# Shaping a nanobody against a nucleotidyltransferase domain

The target is a nucleotidyltransferase domain-containing protein from a Chloroflexota bacterium. The site combines a helical surface, bearing both charged and hydrophobic side chains, with the edge of a neighbouring β-strand.

Target sequence: MPMMFRFAEQRRKLLEEEFLRIAGEMRTLGAIRFWAAGDLAADRVGPDSDLDLVVVHETDAPFRHRSDFFTSHLRPTVGVRFTVYTPRELEEFEETDLFLRHSLRLSTPVEV

Starting nanobody: QVQLQESGGGLVQAGGSLRLSCAASGNTSNVLYMGWYRQAPGKEREFVAGIFRGGTTYYADSVKGRFTISRDNAKNTVYLQMNSLKPEDTAVYYCAVIGLEVDLRYGPESYWGQGTQVTVSS

In silico complex, binder last:
Amino acid sequence: MPMMFRFAEQRRKLLEEEFLRIAGEMRTLGAIRFWAAGDLAADRVGPDSDLDLVVVHETDAPFRHRSDFFTSHLRPTVGVRFTVYTPRELEEFEETDLFLRHSLRLSTPVEV
Amino acid sequence: QVQLQESGGGLVQAGGSLRLSCAASGNTSNVLYMGWYRQAPGKEREFVAGIFRGGTTYYADSVKGRFTISRDNAKNTVYLQMNSLKPEDTAVYYCAVIGLEVDLRYGPESYWGQGTQVTVSS
């Protein structure tokens, strides 16, 4: 039996545990909603998979700087990408295109 | 939407066993995690056991070795086998889920069942 299967299972456990830890702390950081995208969302976690999280958070920061707040406060123990939208930005996506909302579960964020 | 229905609660003597079920229906493809929680009168709700979509299980220290969580994927149902029950296990037991999407207004758990009473007599 390949050792890569055992390592992928171990990686999945690490990602799931970190997702739950982050979920427990996100409200304190002011997040309103968040969801998994990428490999965890697709149930295709491999040995090198990271968390890909989309977050709804009220902020005046420019889009490309929003993730630093979450990385610095959460100090993730696995690789994590935070893609952060405001409620207003997300409402525009949800009202205008369900296909676009589905695409936010992909590894490529929609820039705003 | 996910709907959760607990069953299997009841009255049992100390040292006895019960098996709780939590059946999930609706849009269950997005459920990452299902957990059991309990609340005794006058106490805060506490975690009991949980199971991830990938099969990983977790237990509160107070129930390790006595309780077993398991899943039937075909029925979208999670079970809690409770053995060697003690009067301290008396509580309302709730099933809850955490989805791939989390709405944080009431905590990370997205949906809750109505609860099932477990009473353990001396």

All structures and outcomes here come from computed models judged at the interface, not from measurement. Numbering is sequential along each chain rather than by an antibody scheme.

At the outset, binder L100, V102 and L104 in CDR3 make backbone hydrogen bonds with target A36, F34 and I32, respectively. In CDR2, binder F52 rests on target E16 and L20. Each step makes replacements in the parent, the best binder so far.

## The strand edge and its surroundings

Step 1, V102N+L104D, scores far below the parent. In the parent, binder V102 lies against target F19 and F34, and binder L104 nestles among target M26, R27, A31, I32 and F34. The variant cannot be placed reliably. Burying polar groups on this largely hydrophobic surface is probably costly, though neither replacement is tested alone.

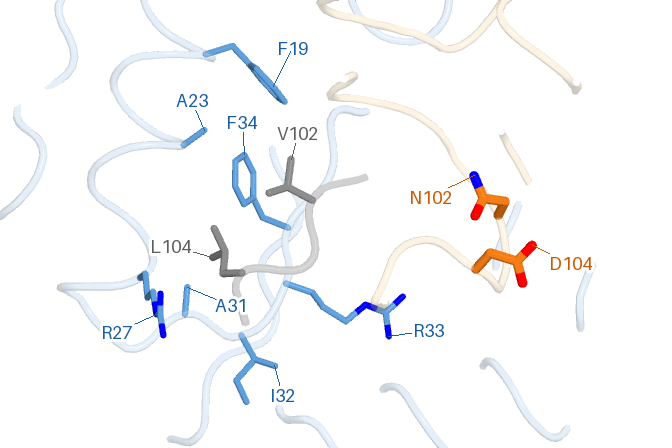
V102N+L104D is overlaid on the parent's pose near target F19, I32 and F34, with old side chains gray, new ones orange and target residues blue. Each close-up shows one of several predicted models, with close polar atoms joined by dashes; the discussion ignores those that don't recur across predictions.

Step 2, R53N, comes out behind in the prediction. Binder R53 in CDR2 hydrogen-bonds to the backbone of target L40 and leans on target D43, whereas asparagine only grazes target E16. The shorter side chain apparently cannot span the gap. Binder T56 also loses its contact with target K13.

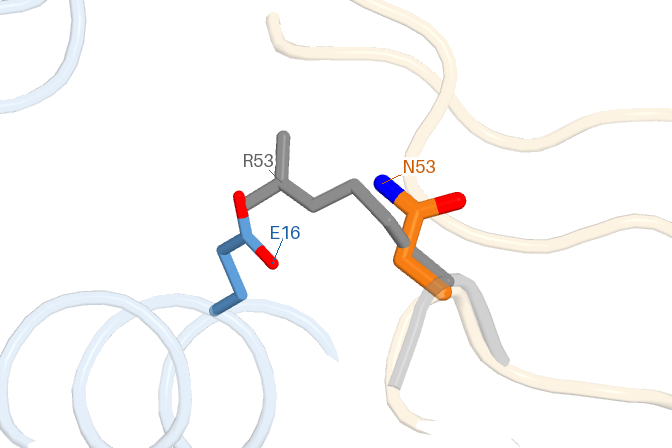
R53N is shown near target E16, with the parent overlaid on the new pose.

Step 3, E101D+D103I, is predicted to be severely damaging. Within CDR3, the parent's E101 lies along target W35, and its D103 just brushes target I32 and R33. The variant has no dependable binding geometry. Shortening residue 101 or making residue 103 hydrophobic may disturb the loop, but the contacts cannot settle the cause.

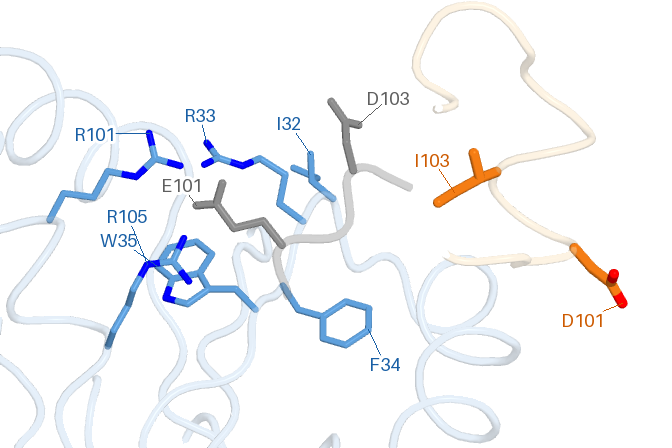
E101D+D103I is overlaid on the parent's pose beside target I32, R33, F34 and W35.

In step 4, E101L+V102L, predicted binding is reduced. Binder L101 still meets target W35 and also reaches target S107. Binder L102 keeps the backbone bond to target F34 but lacks valine's contact with target F19. The added peripheral contacts may not make up for a poorer central fit or the missing charge.

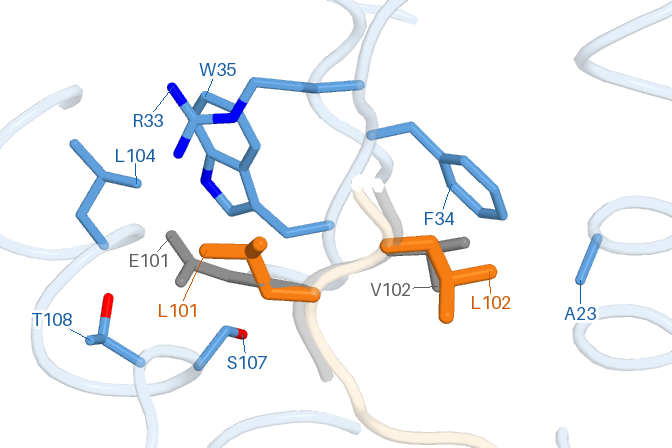
E101L+V102L appears with target F34, W35 and S107.

Step 5, Y33S+L104I, underperforms by a wide margin in silico. The parent's Y33, in CDR1, covers target L20, and its L104 fills the pocket around target M26 and F34. No trustworthy pose emerges for the variant. Loss of the aromatic ring, altered branching in the pocket, or both could be responsible.

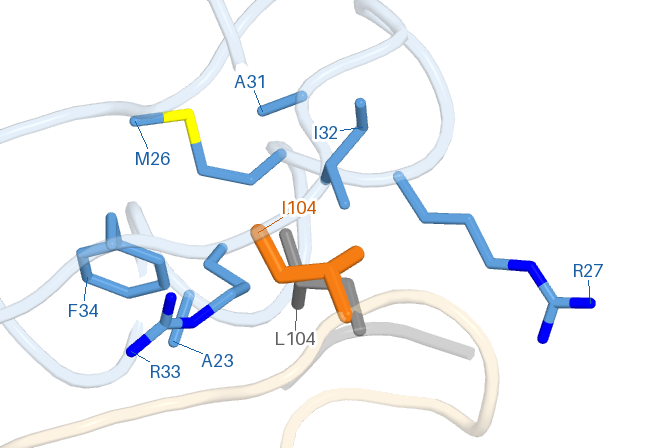
L104I is shown among target M26, R27, I32 and F34.

## The helix face

With step 6, Y58A+P108K, predicted binding is essentially unchanged, and the parent is kept. Alanine in CDR2 gives up the tyrosine's hydrogen bond and packing with target E17, while lysine in CDR3 touches target A23 as proline does. That hydrogen bond therefore seems dispensable, unless the two replacements offset each other.

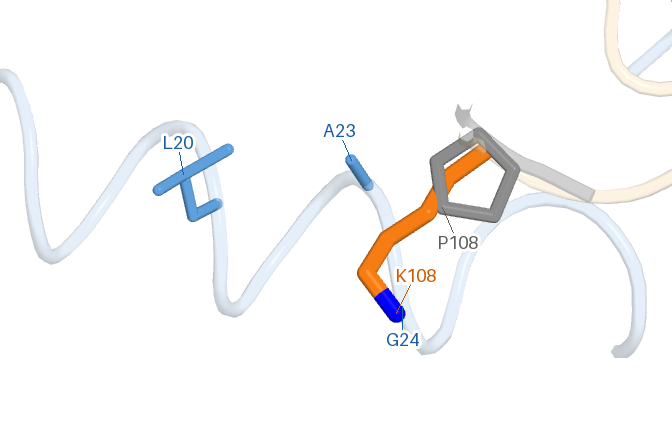
P108K is shown beside target L20, A23 and G24.

Step 7, I98L, comes out ahead in the prediction and becomes the parent. At this CDR3 position, isoleucine contacts target L20, whereas leucine spreads across target F19, L20 and A23. The two are the same size, so moving the branch farther from the backbone probably improves the fit to the helix. Nearby contacts shift too, with binder L100 taking over from V102 against target F19.

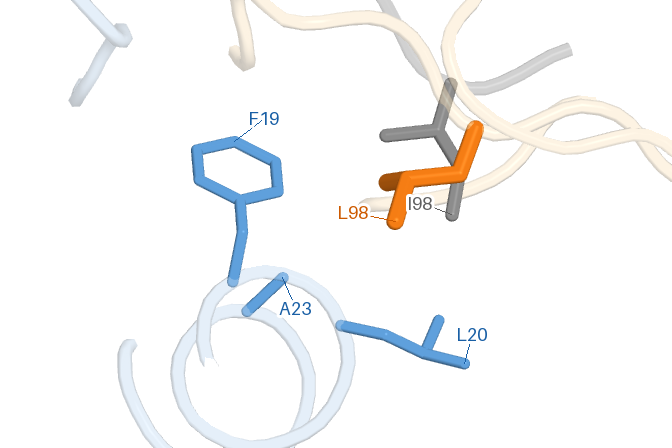
I98L faces target F19, L20 and A23.

Step 8, Y33F+Y58K, outperforms the parent in silico, and both replacements are carried forward. Binder Y33 has no persistent contact in this parent, but F33 settles on target L20. Binder K58 also reaches that leucine, while the tyrosine's hydrogen bond to target E17 disappears. A plain aromatic ring and lysine's hydrocarbon stem plausibly bury the leucine better, although their shares cannot be separated.

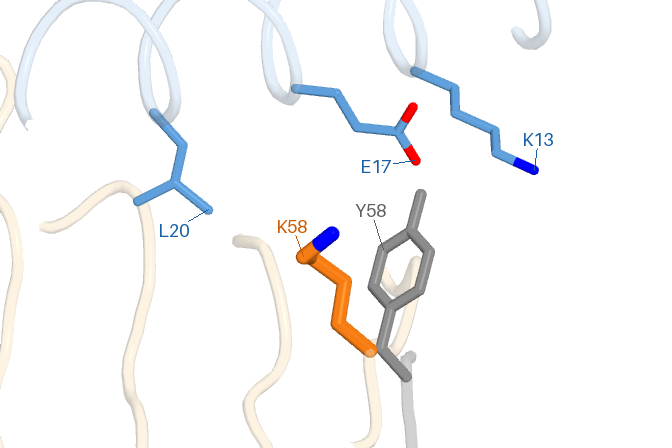
Y58K appears with target K13, E17 and L20.

## The CDR3 flanks, the pocket and CDR1

Step 9, G99R+S110A, is predicted to be tolerated, with no clear gain, and is not adopted. Binder residue 99 only skims target F19 as either glycine or arginine, and binder residue 110 makes no lasting contact in either form. Elsewhere, a new salt bridge from binder E101 to target R33 may balance some lost packing.

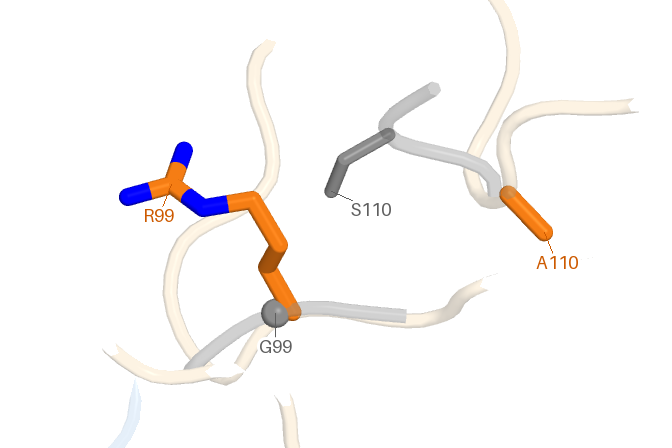
G99R+S110A is shown with no target residue near enough to draw.

Step 10, G54Y+L104A, falls far behind the parent in the prediction. Binder G54 in CDR2 hardly meets the target, while tyrosine lies against target K13, E16 and E17 and hydrogen-bonds to the last. Binder A104 keeps the backbone bond to target I32 and still touches target M26 and F34, but no longer packs against target R27, A31 or I32. An underfilled pocket is a likely cause. The tyrosine may contribute too, since binder F52, R53 and T56 all lose contacts.

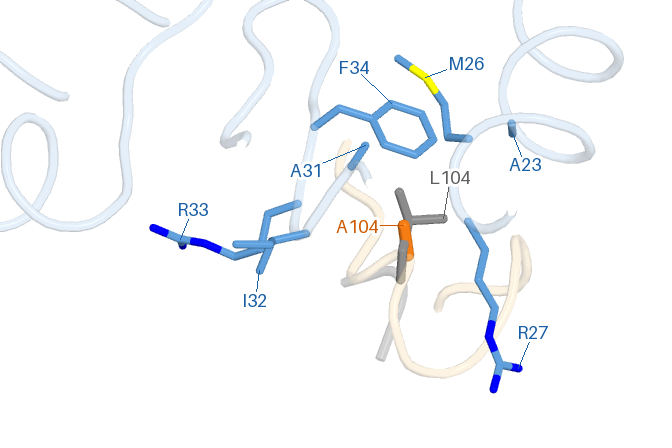
L104A is shown among target M26, R27, A31, I32 and F34.

Step 11, M34V+E109L, scores above the parent and takes its place. Neither binder position, 34 in CDR1 or 109 in CDR3, touches the target consistently before or after. The contacts do not explain the gain, though an indirect effect on loop shape is possible.

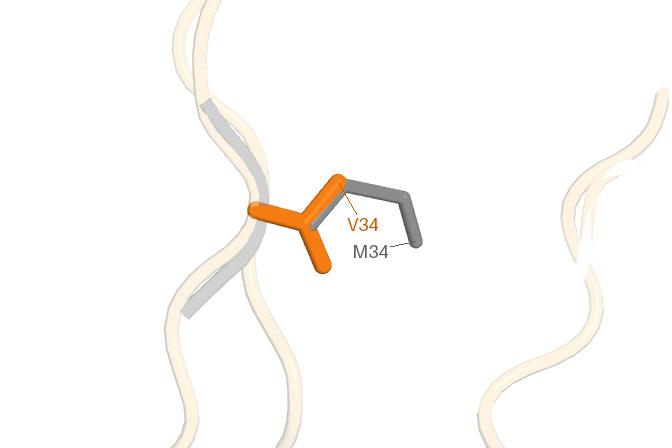
M34V is shown with no target residue within drawing range.

## CDR2 and the charged rim

Step 12, R53Y, scores about level with the parent, so arginine stays. Tyrosine gives up the bond to the backbone of target L40, but hydrogen-bonds to target D43 and rests against target R12, where arginine brings like charges together. Taken with R53N, this suggests that reach matters more here than positive charge.

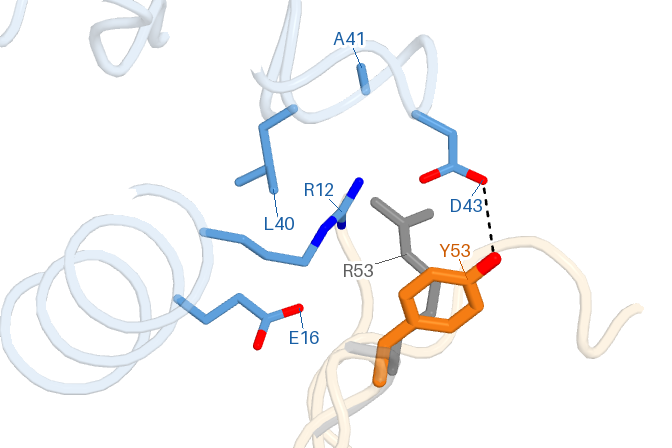
R53Y appears with target R12, L40 and D43.

In step 13, F52H+E101I, predicted binding is sharply reduced. Binder H52 retains target E17 and L20 but loses phenylalanine's contact with target E16, and neighbouring binder R53 leaves target L40 and D43. Binder I101 stays on target W35 and adds target S107 and T108, but cannot form the salt bridge to target R33 seen in this parent. The smaller, more polar ring and the lost charge are both plausible causes.

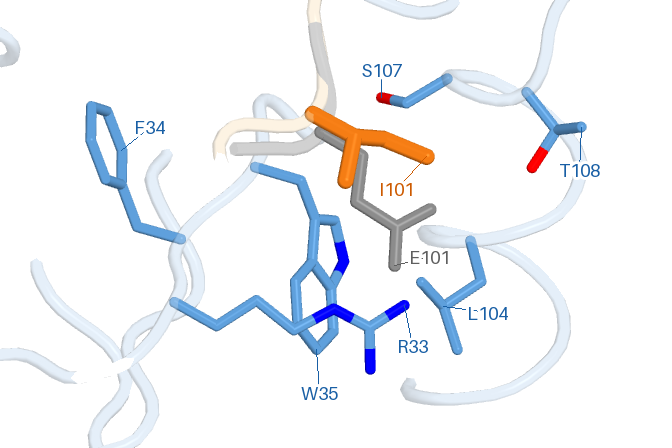
E101I is shown near target R33, W35, S107 and T108.

Step 14, R105K, is predicted to be neutral and is not retained. In this parent the CDR3 arginine only lightly touches target R27 and I32, while the lysine variant makes a backbone hydrogen bond to target R27. The charge is conserved, and the choice of side chain seems to matter little.

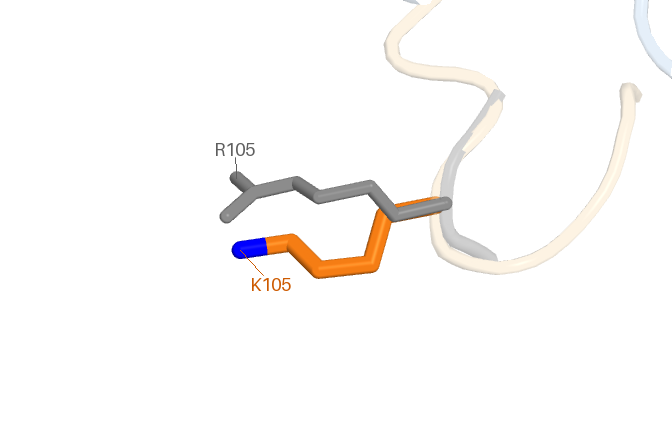
R105K is shown without target residues, none being close enough to draw.

## Hydrophobic contacts on helix and strand

Step 15, F52W, is predicted to be strongly damaging. Tryptophan still meets target E16 and L20 but loses target E17. Binder G54 also forfeits its backbone bond to target E16, and binder K58 and L98 slip off target L20 and A23, respectively. The larger ring probably disturbs how the surrounding residues sit on the helix.

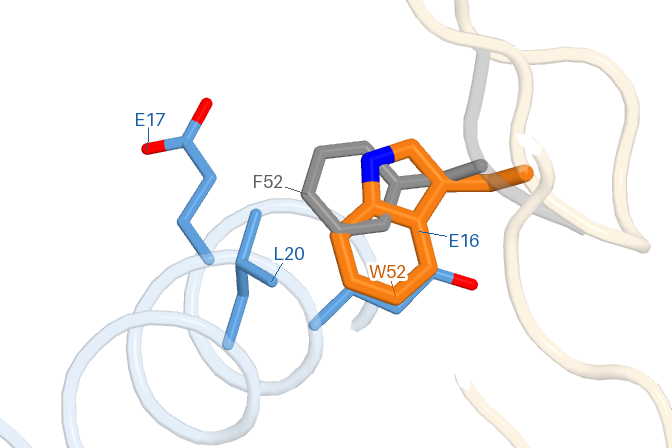
F52W faces target E16, E17 and L20.

Step 16, V102P+L104I, scores below the parent. Both new side chains keep most of the old packing, but the backbone bonds to target F34 and I32 vanish, as does the hydrogen bond to target R27. Proline has no amide hydrogen to donate, which could break the strand pairing, and β-branched isoleucine may also shift the loop.

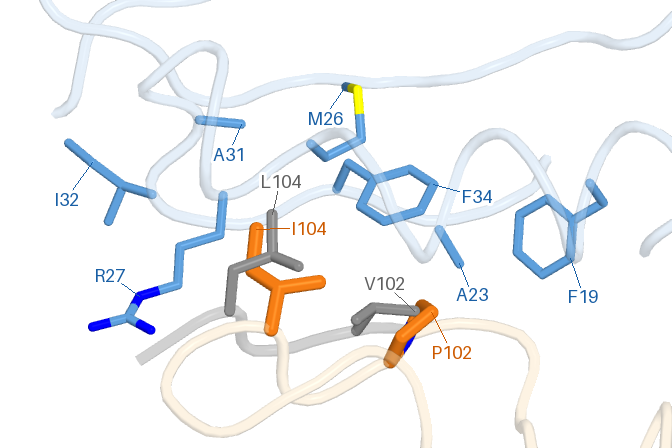
V102P+L104I appears with target F19, M26, I32 and F34.

## The whole interface

The best design carries Y33F+M34V+Y58K+I98L+E109L. It comes out far ahead of the starting nanobody in the prediction, and its interface is modelled with confidence.

Final nanobody: QVQLQESGGGLVQAGGSLRLSCAASGNTSNVLFVGWYRQAPGKEREFVAGIFRGGTTKYADSVKGRFTISRDNAKNTVYLQMNSLKPEDTAVYYCAVLGLEVDLRYGPLSYWGQGTQVTVSS

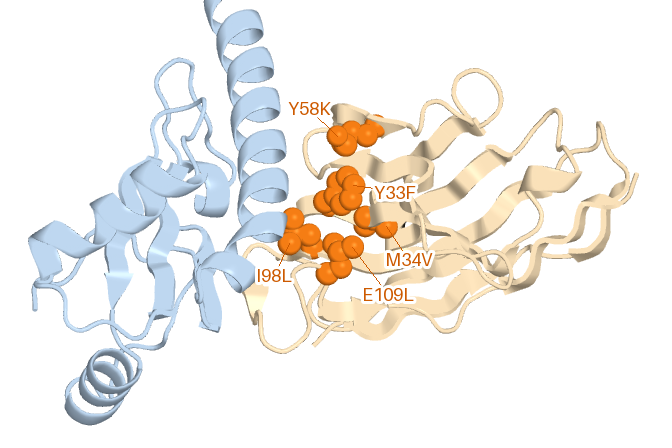
The final complex shows the target in pale blue and the binder in pale orange, with side chains that differ from the start as orange spheres.

The predictions favor a CDR3 that pairs with the target's strand through the backbones of binder L100, V102 and L104. Leucine at 104 fills the pocket around target M26 and F34, valine at 102 reaches target F19, and glutamate at 101 lies between target R33 and W35.

On the helix, they favor hydrophobic cover for target F19, L20 and A23. The clearest cases are leucine at binder 98 and phenylalanine at binder 52, while binder F33 and K58 are supported as a pair. Binder 53 appears to need a side chain long enough to reach target D43, such as arginine or tyrosine. Binder V34 and L109 are favored together despite having no steady contact.

The models argue directly against tryptophan at binder 52 and asparagine at binder 53. Paired replacements also caution against shrinking, charging or rebranching binder L104, putting a polar residue, a larger one or proline at 102, and giving up the ring at 33 or the glutamate at 101.